Client: The target is a DUF6841 domain-containing protein from Sphaerotilaceae, possibly just one domain of it.

Target sequence: MSLQEVQHFFERYEAAFNALDGDAVADLWHSPSGIAHDHDGVGAVTWWADEAPMRANHLALCDIYRKAGFHRTVGRLVDHHDLGLNQSTALMDWTIERQDGSTLQRFHTHYHLMRGAAGPKVLMCAAYEENIAEMKNHAAE

Starting minibinder, 72 residues: SEEEEEFAEAVREKAEEMDEDEREDILREAMDWFRNAQLSPFVKEQLIIVIAAIAEVSGGGDLEDELEELLD

Co-folded model of the target and the binder:
């Protein structure tokens, strides 16, 4: 998928996220789909074979952000790689802001996008931890 | 992590604006979401941060005991 197609996809994703519309976010994911995640120092996978559990996950995420004081999010496409006509990878930098403009949360997420019959959607993403342990061991003193 | 601590602080500030009934409702809703075994580890970790931050503002009692059992 081209850079323009990937940018347009994440404009739609950003709009859904800004609305805290968990159904709109879920509509941008394939069924099936999943997440690779760092958990307790090792990689773990959540794989949703069915649509309903995937949708419940995105509803829960939006509910969390609503409760946490979410005001808006800004996504920045850091990098993308074309995987032929119908697939691409993308690295996104998400900044979530509070109403006063301070940062609520910031993270990177890597996505595998696939254009199916219903258009481009997320097949898999990687939510990962930065190497904070190394920074802690070298704390400035 | 610093990101997790900033998130927790933001949740605490929001929770201080609520009354006790609102905080209790949010805690029960968050615990209900957490018990869904099909949530991703990332969403579960965010729920834990929210639950812990709101529980800290609300004080102790039966909700703390339920929270400890849920997080084990």
């Amino acid at each position: 998928m081209s850079l323009q197609e990937v940018q347009h996809f994440f404009e739609r994703y950003e709009a859904a996220f800004n609305a805290l519309d968990g159904d709109a976010v879920a509509d941008l994911w394939h069924s099936p789909s999943g997440i690779a995640h760092d958990h307790d120092g090792v990689g773990a996978v959540t794989w949703w074979a069915d649509e309903a559990p995937m949708r419940a996950n995105h509803l829960a995420l939006c509910d969390i952000y609503r409760k946490a004081g979410f005001h808006r999010t800004v996504g920045r496409l850091v990098d993308h790689h074309d995987l032929g006509l119908n697939q691409s990878t993308a690295l996104m930098d998400w900044t979530i802001e509070r109403q006063d403009g301070s940062t609520l949360q910031r993270f990177h997420t890597h996505y595998h996008l696939m254009r199916g019959a219903a258009g481009p959607k997320v097949l898999m993403c990687a939510a990962y931890e930065e190497n904070i342990a190394e920074m802690k061991n070298h704390a400035a003193e | 992590s610093e990101e997790e601590e900033e998130f927790a602080e933001a949740v605490r500030e929001k929770a201080e604006e609520m009354d006790e009934d609102e905080r209790e409702d949010i805690l029960r809703e968050a615990m209900d979401w957490f018990r869904n075994a099909q949530l991703s580890p990332f969403v579960k970790e965010q729920l834990i941060i929210v639950i812990a931050a709101i529980a800290e503002v609300s004080g102790g009692g039966d909700l703390e005991d339920e929270l400890e059992e849920l997080l084990d």

What is the site like?

Consultant: It combines a helical stretch of the target, from P53 to A68, with strand residues including H37, H39, T46, R98, L104 and Q105. The structures and binding effects discussed here may be plausible, but all are computed rather than measured.

Client: Each round mutates the best binder so far, the incumbent. What about E to A at position 6 with W to I at position 33?

Consultant: In the binder's first helix, E6 grazes target L104. In its second, W33 lies against target L59 and A60 and hydrogen-bonds to D63. The variant scores about level, so the incumbent stays. Its placement is too uncertain to read contacts from.

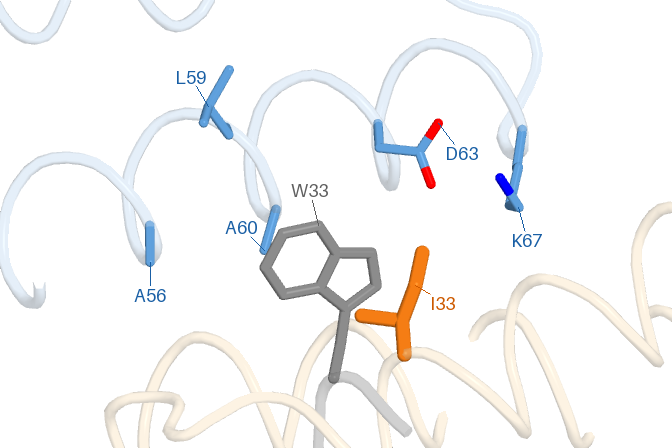
W to I at position 33 near target L59, A60 and D63, with the old side chain gray, the new orange and target residues blue. Here and below, any dashes link polar atoms that lie close in one sampled model; some don't hold up in repeat predictions, and the text doesn't count them.

Client: And E to N at position 3?

Consultant: E3, early in the first helix, only brushes target R106 and E130. Predicted binding is stronger, making this the incumbent. N3 rests against target Q105 and hydrogen-bonds to the backbone of R106. A short, neutral amide probably suits that strand, and it removes a negative charge near E130.

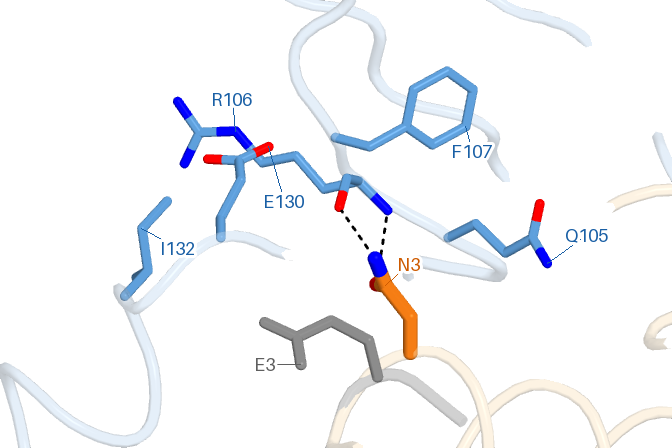
E to N at position 3, with target Q105, R106 and E130.

Client: What does E to A at position 6 do alone?

Consultant: E6 sits at the fringe of target R98, T103 and L104. The score holds steady, and the mutation is dropped. A6 just reaches L104, so neither side chain seems to contribute much here.

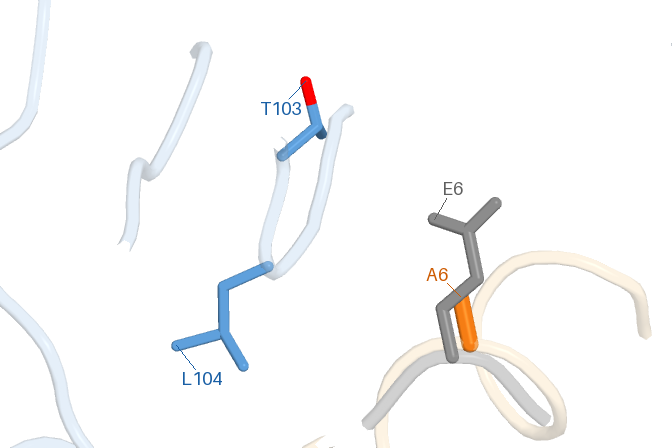
E to A at position 6, with target T103 and L104.

Client: How about E to D at position 29?

Consultant: E29, in the second helix, forms a salt bridge with target K67 but lies near the like-charged D63. Predicted binding is essentially unchanged, and E29 stays. The shorter D29 hardly reaches either, perhaps giving up attraction and repulsion together.

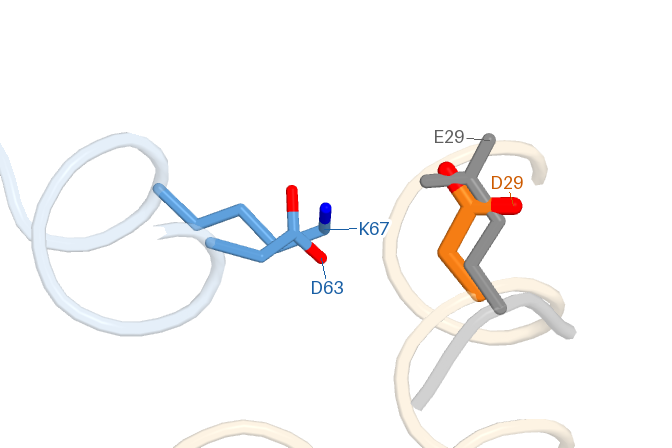
E to D at position 29, with target D63 and K67.

Client: Next is A to F at position 30 with W to T at position 33.

Consultant: Both lie in the second helix. A30 has no lasting contact, while W33 covers target A56, L59 and A60 and hydrogen-bonds to D63. The pair scores above the incumbent and replaces it. F30 presses against target D63, I64 and K67, T33 loses touch, and binder K14 gains target A68. The ring may suit the greasy surface of I64 and the stem of K67, though neither mutation is isolated.

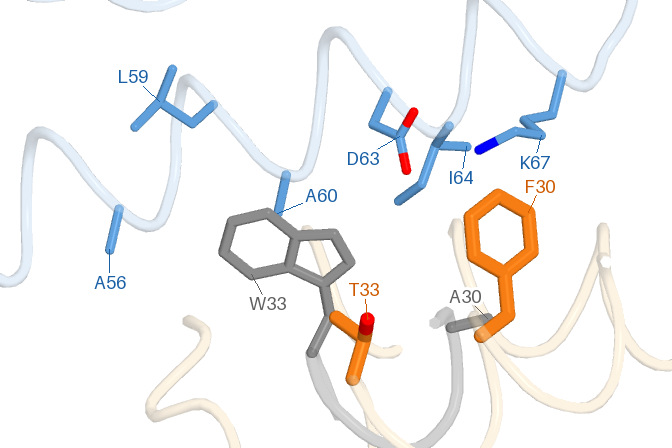
W to T at position 33 and A to F at position 30, with target A60, D63, I64 and K67.

Client: What of F to Y at position 30 with L to V at position 39?

Consultant: F30 lies on target D63, I64 and K67; L39, in the loop before the third helix, skims target A56, N57 and A60. Predicted binding is weaker, so both are discarded. Y30 loses D63, and V39 only brushes N57. Binder A10 and E13 let go of target R98, although E6 gains a backbone hydrogen bond to it. The added hydroxyl or the shorter loop side chain might shift the fit.

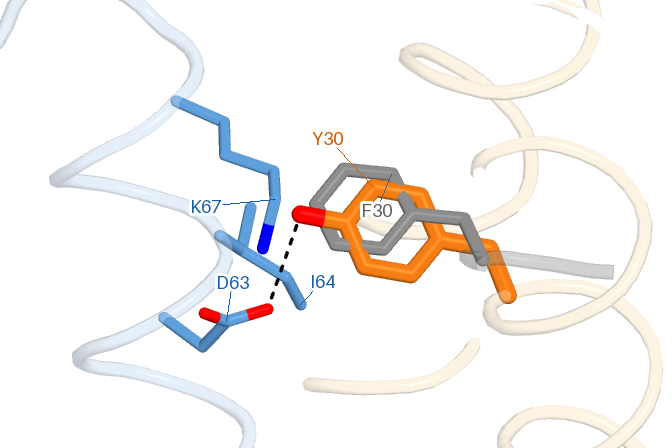
F to Y at position 30, with target D63, I64 and K67.

Client: And P to I at position 41?

Consultant: P41 starts the third helix, against target H37. The variant scores far above the incumbent and takes over. I41 nestles against target H39 and A44 and makes a backbone hydrogen bond to T46. Isoleucine offers a backbone NH that proline lacks, plus a branched hydrophobic side chain, and both likely help. Nearby, binder L39 gains target N57, S40 gains W48, and E45 hydrogen-bonds to H37.

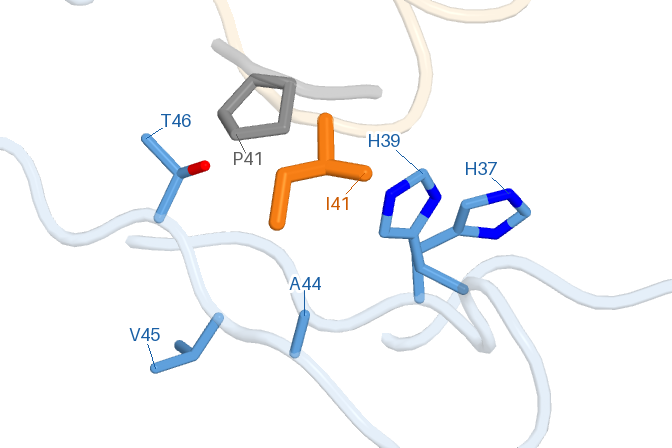
P to I at position 41, with target H37, H39, A44 and T46.

Client: What happens with E to P at both positions 13 and 29?

Consultant: These helical glutamates form salt bridges, E13 with target R98 and E29 with target K67. Predicted binding is far weaker, and the incumbent stands. Neither proline holds a contact. Binder A10 trades target R98 for L104, S1 loses E129, and I41 loses A44. Prolines probably distort the helices as well as removing the charges.

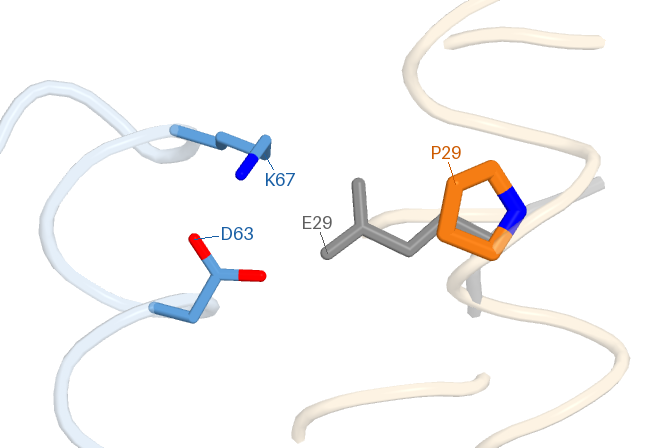
E to P at position 29, with target D63 and K67.

Client: Consider S to F at position 1, K to Q at position 14, S to V at position 40 and F to Q at position 42.

Consultant: Terminal S1 hydrogen-bonds to target E129, and first-helix K14 touches target A68 and G69. Loop residue S40 meets target T46 and W48 and hydrogen-bonds to N57 through both backbone and side chain. Third-helix F42 lies on target H37 and A127. This set scores far below the incumbent and is rejected. No reliable pose emerges; losing the S40 hydroxyl is a plausible but unisolated cause.

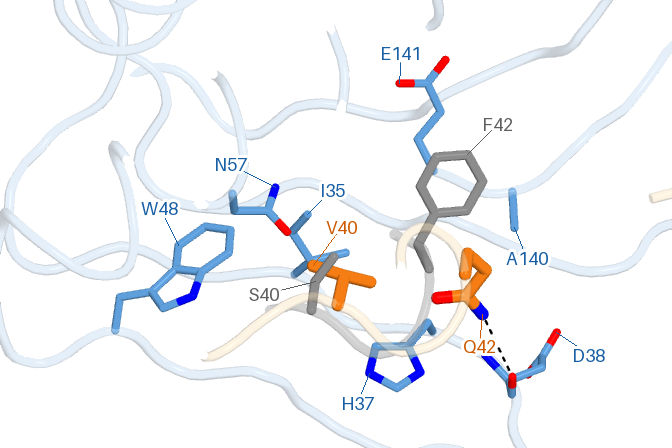
S to V at position 40 and F to Q at position 42, with target H37, W48 and N57.

Client: Now take E to A at position 6, F to L at position 7, K to Q at position 14 and F to G at position 42.

Consultant: E6 has no stable partner, while its neighbour F7 contacts target Y65, A68, L104 and Q105. K14 touches target A68 and G69, and F42 target H37 and A127. Predicted binding comes out stronger, and all four enter the incumbent. A6 settles on target L104 and Q14 adds K67, while L7 and G42 make only glancing contacts. Binder N3 gains target Q105 and A10 gains A68, but S1 loses E129, E45 loses H37 and Q46 loses I64. Smaller side chains may let the first helix seat better, though no single mutation earns the credit.

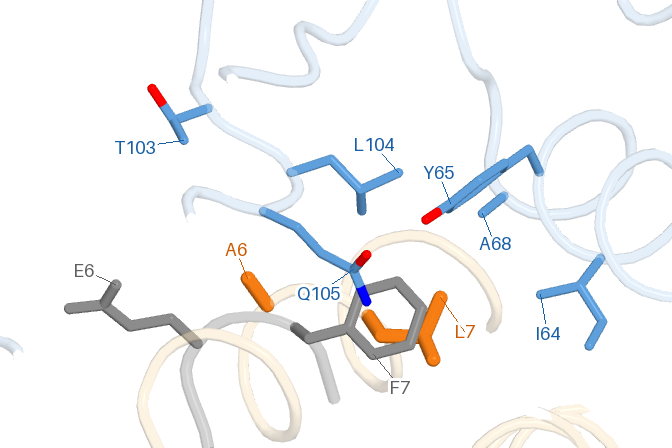
F to L at position 7 and E to A at position 6, with target Y65, A68, L104 and Q105.

Client: What about A to V at position 15?

Consultant: A15, in the first helix, has no regular target contact. The variant scores about even and is set aside. V15 finds no partner either.

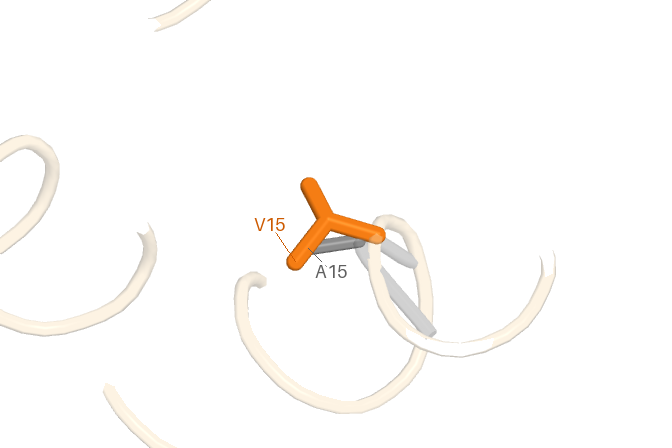
A to V at position 15, with no target residue close enough to draw.

Client: And N to E at position 3?

Consultant: N3 rests on target Q105 and hydrogen-bonds to the R106 backbone. With this reversal, predicted binding is far weaker, so N3 stays. The variant has no dependable pose. Glutamate's side chain cannot donate a hydrogen bond, which may explain the preference for asparagine in both directions.

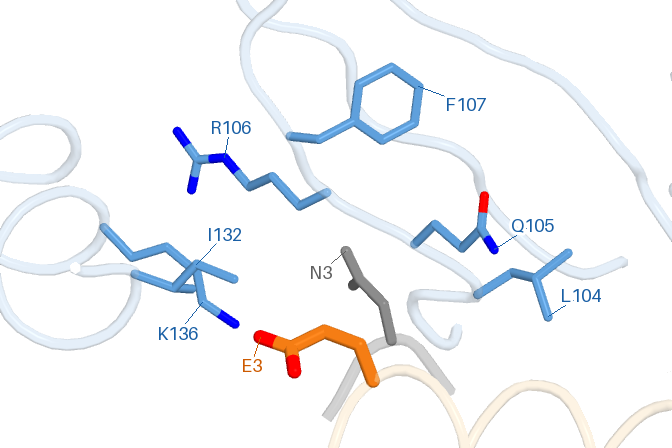
N to E at position 3, laid onto the earlier design's pose, with target Q105 and R106.

Client: How does E to P at position 20 fare?

Consultant: E20 opens the second helix, clear of the target. The score hardly moves, and the incumbent remains. P20 is also out of contact, and a helix's first turn often tolerates proline.

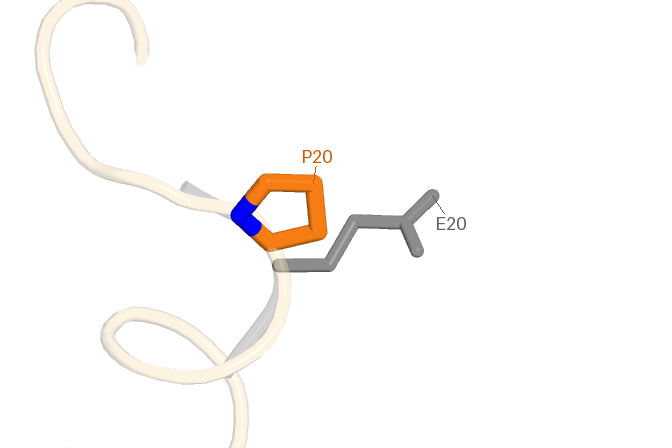
E to P at position 20, with no target residue in drawing range.

Client: What about D to S at position 19?

Consultant: D19 lies in the loop between the first two helices, without a steady target partner. Predicted binding stays much the same, so D19 is kept. S19 likewise sits outside the interface.

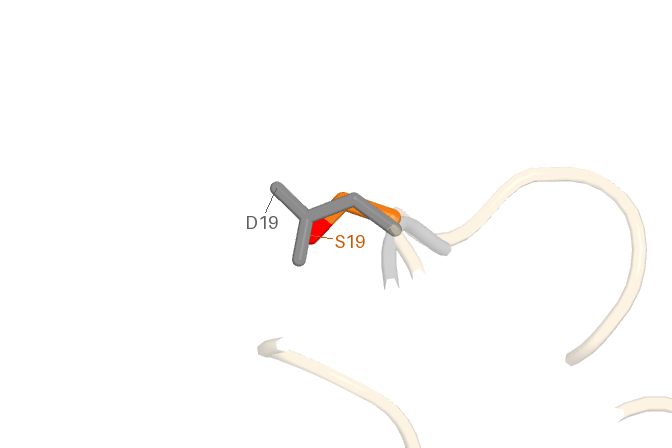
D to S at position 19, with no target residue near enough to show.

Client: Suppose D to S at position 19 comes with I to D at position 26.

Consultant: D19 is out of contact, but I26, in the second helix, leans on target K67. The pair roughly ties with the incumbent, which stays. D26 forms a salt bridge with K67, apparently an even trade for hydrophobic contact. Binder E45 gains target H37, Q46 and V50 gain I64, and Q14 loses A68.

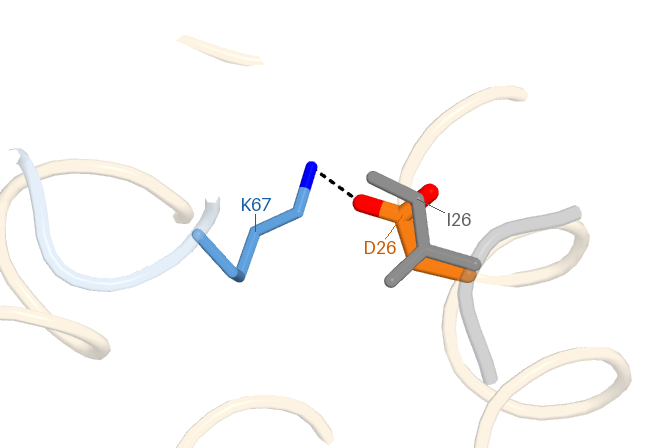
I to D at position 26, with target K67.

Client: What about A to V at position 6, F to L at position 30, Q to L at position 38 and G to N at position 42?

Consultant: A6 touches target L104, F30 covers D63, I64 and K67, and G42 grazes H37. Loop residue Q38 lies against target W48 and P53, with a backbone hydrogen bond to W48. The combination scores far below the incumbent and is dropped. V6 and L38 keep those contacts, N42 meets H37, and binder Q46 and V50 gain target I64. However, L30 loses I64 and barely reaches D63 and K67, while binder I41 loses its hydrogen bond to target T46. Those losses are the likeliest reasons.

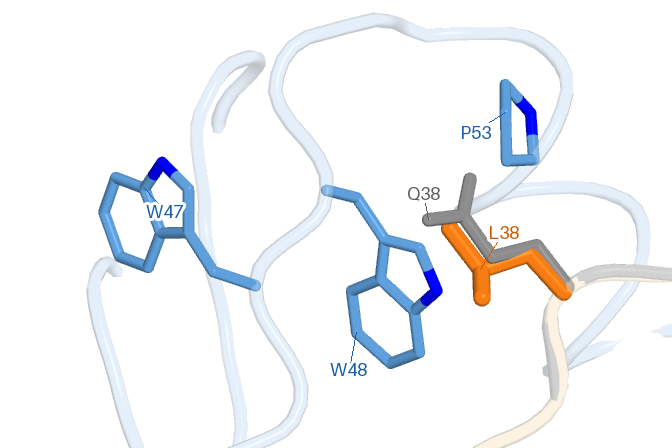
Q to L at position 38, with target W47, W48 and P53.

Client: And E to A at position 24 with F to Y at position 34?

Consultant: Neither second-helix residue has a consistent target contact. Predicted binding is about equal, and the incumbent holds. A24 and Y34 also stay off the interface.

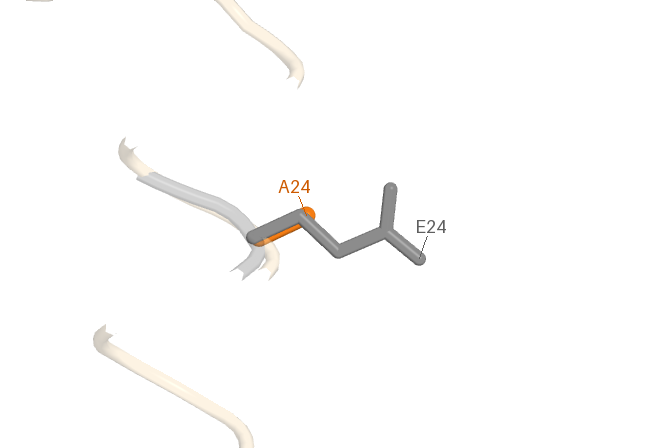
E to A at position 24, with no target residue close enough to draw.

Client: Which design is best overall?

Consultant: The one carrying N3, A6, L7, Q14, F30, T33, I41 and G42. It scores far above the start, with a confidently predicted interface.

Its sequence is: SENEEALAEAVREQAEEMDEDEREDILREFMDTFRNAQLSIGVKEQLIIVIAAIAEVSGGGDLEDELEELLD

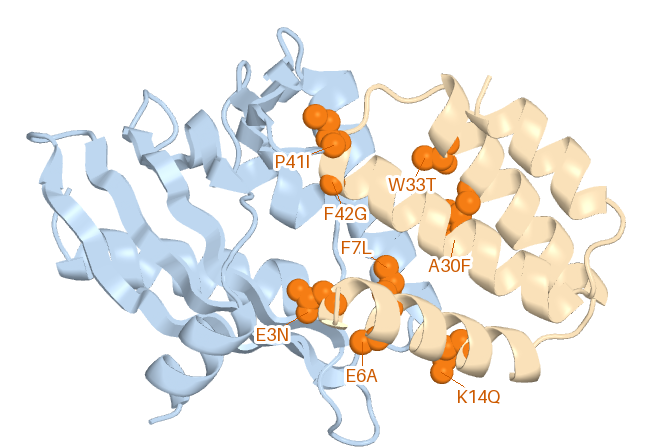
The whole final complex, target pale blue and binder pale orange, with side chains that differ from the start as orange spheres.

Client: So what does this target want from a binder?

Consultant: The predictions most clearly favor asparagine at binder position 3, bonding to the backbone of target R106, and isoleucine at 41, fitting against target H37, H39 and A44 with its backbone bonded to T46.

With less direct evidence, they favor phenylalanine at 30 over target I64 and K67, a small hydroxyl at 40 for target N57, and glutamate at 13 for target R98. Nonpolar binder residues A6, A10, V11, V43 and L47 cover target L104, A68, L61 and I64, while polar E45 and Q46 hydrogen-bond to target H39 and Q105.

They argue against glutamate at 3, proline at 41 and prolines at 13 and 29 together. Tyrosine or leucine at 30 and valine at 40 are suspect, though each appears only alongside other mutations.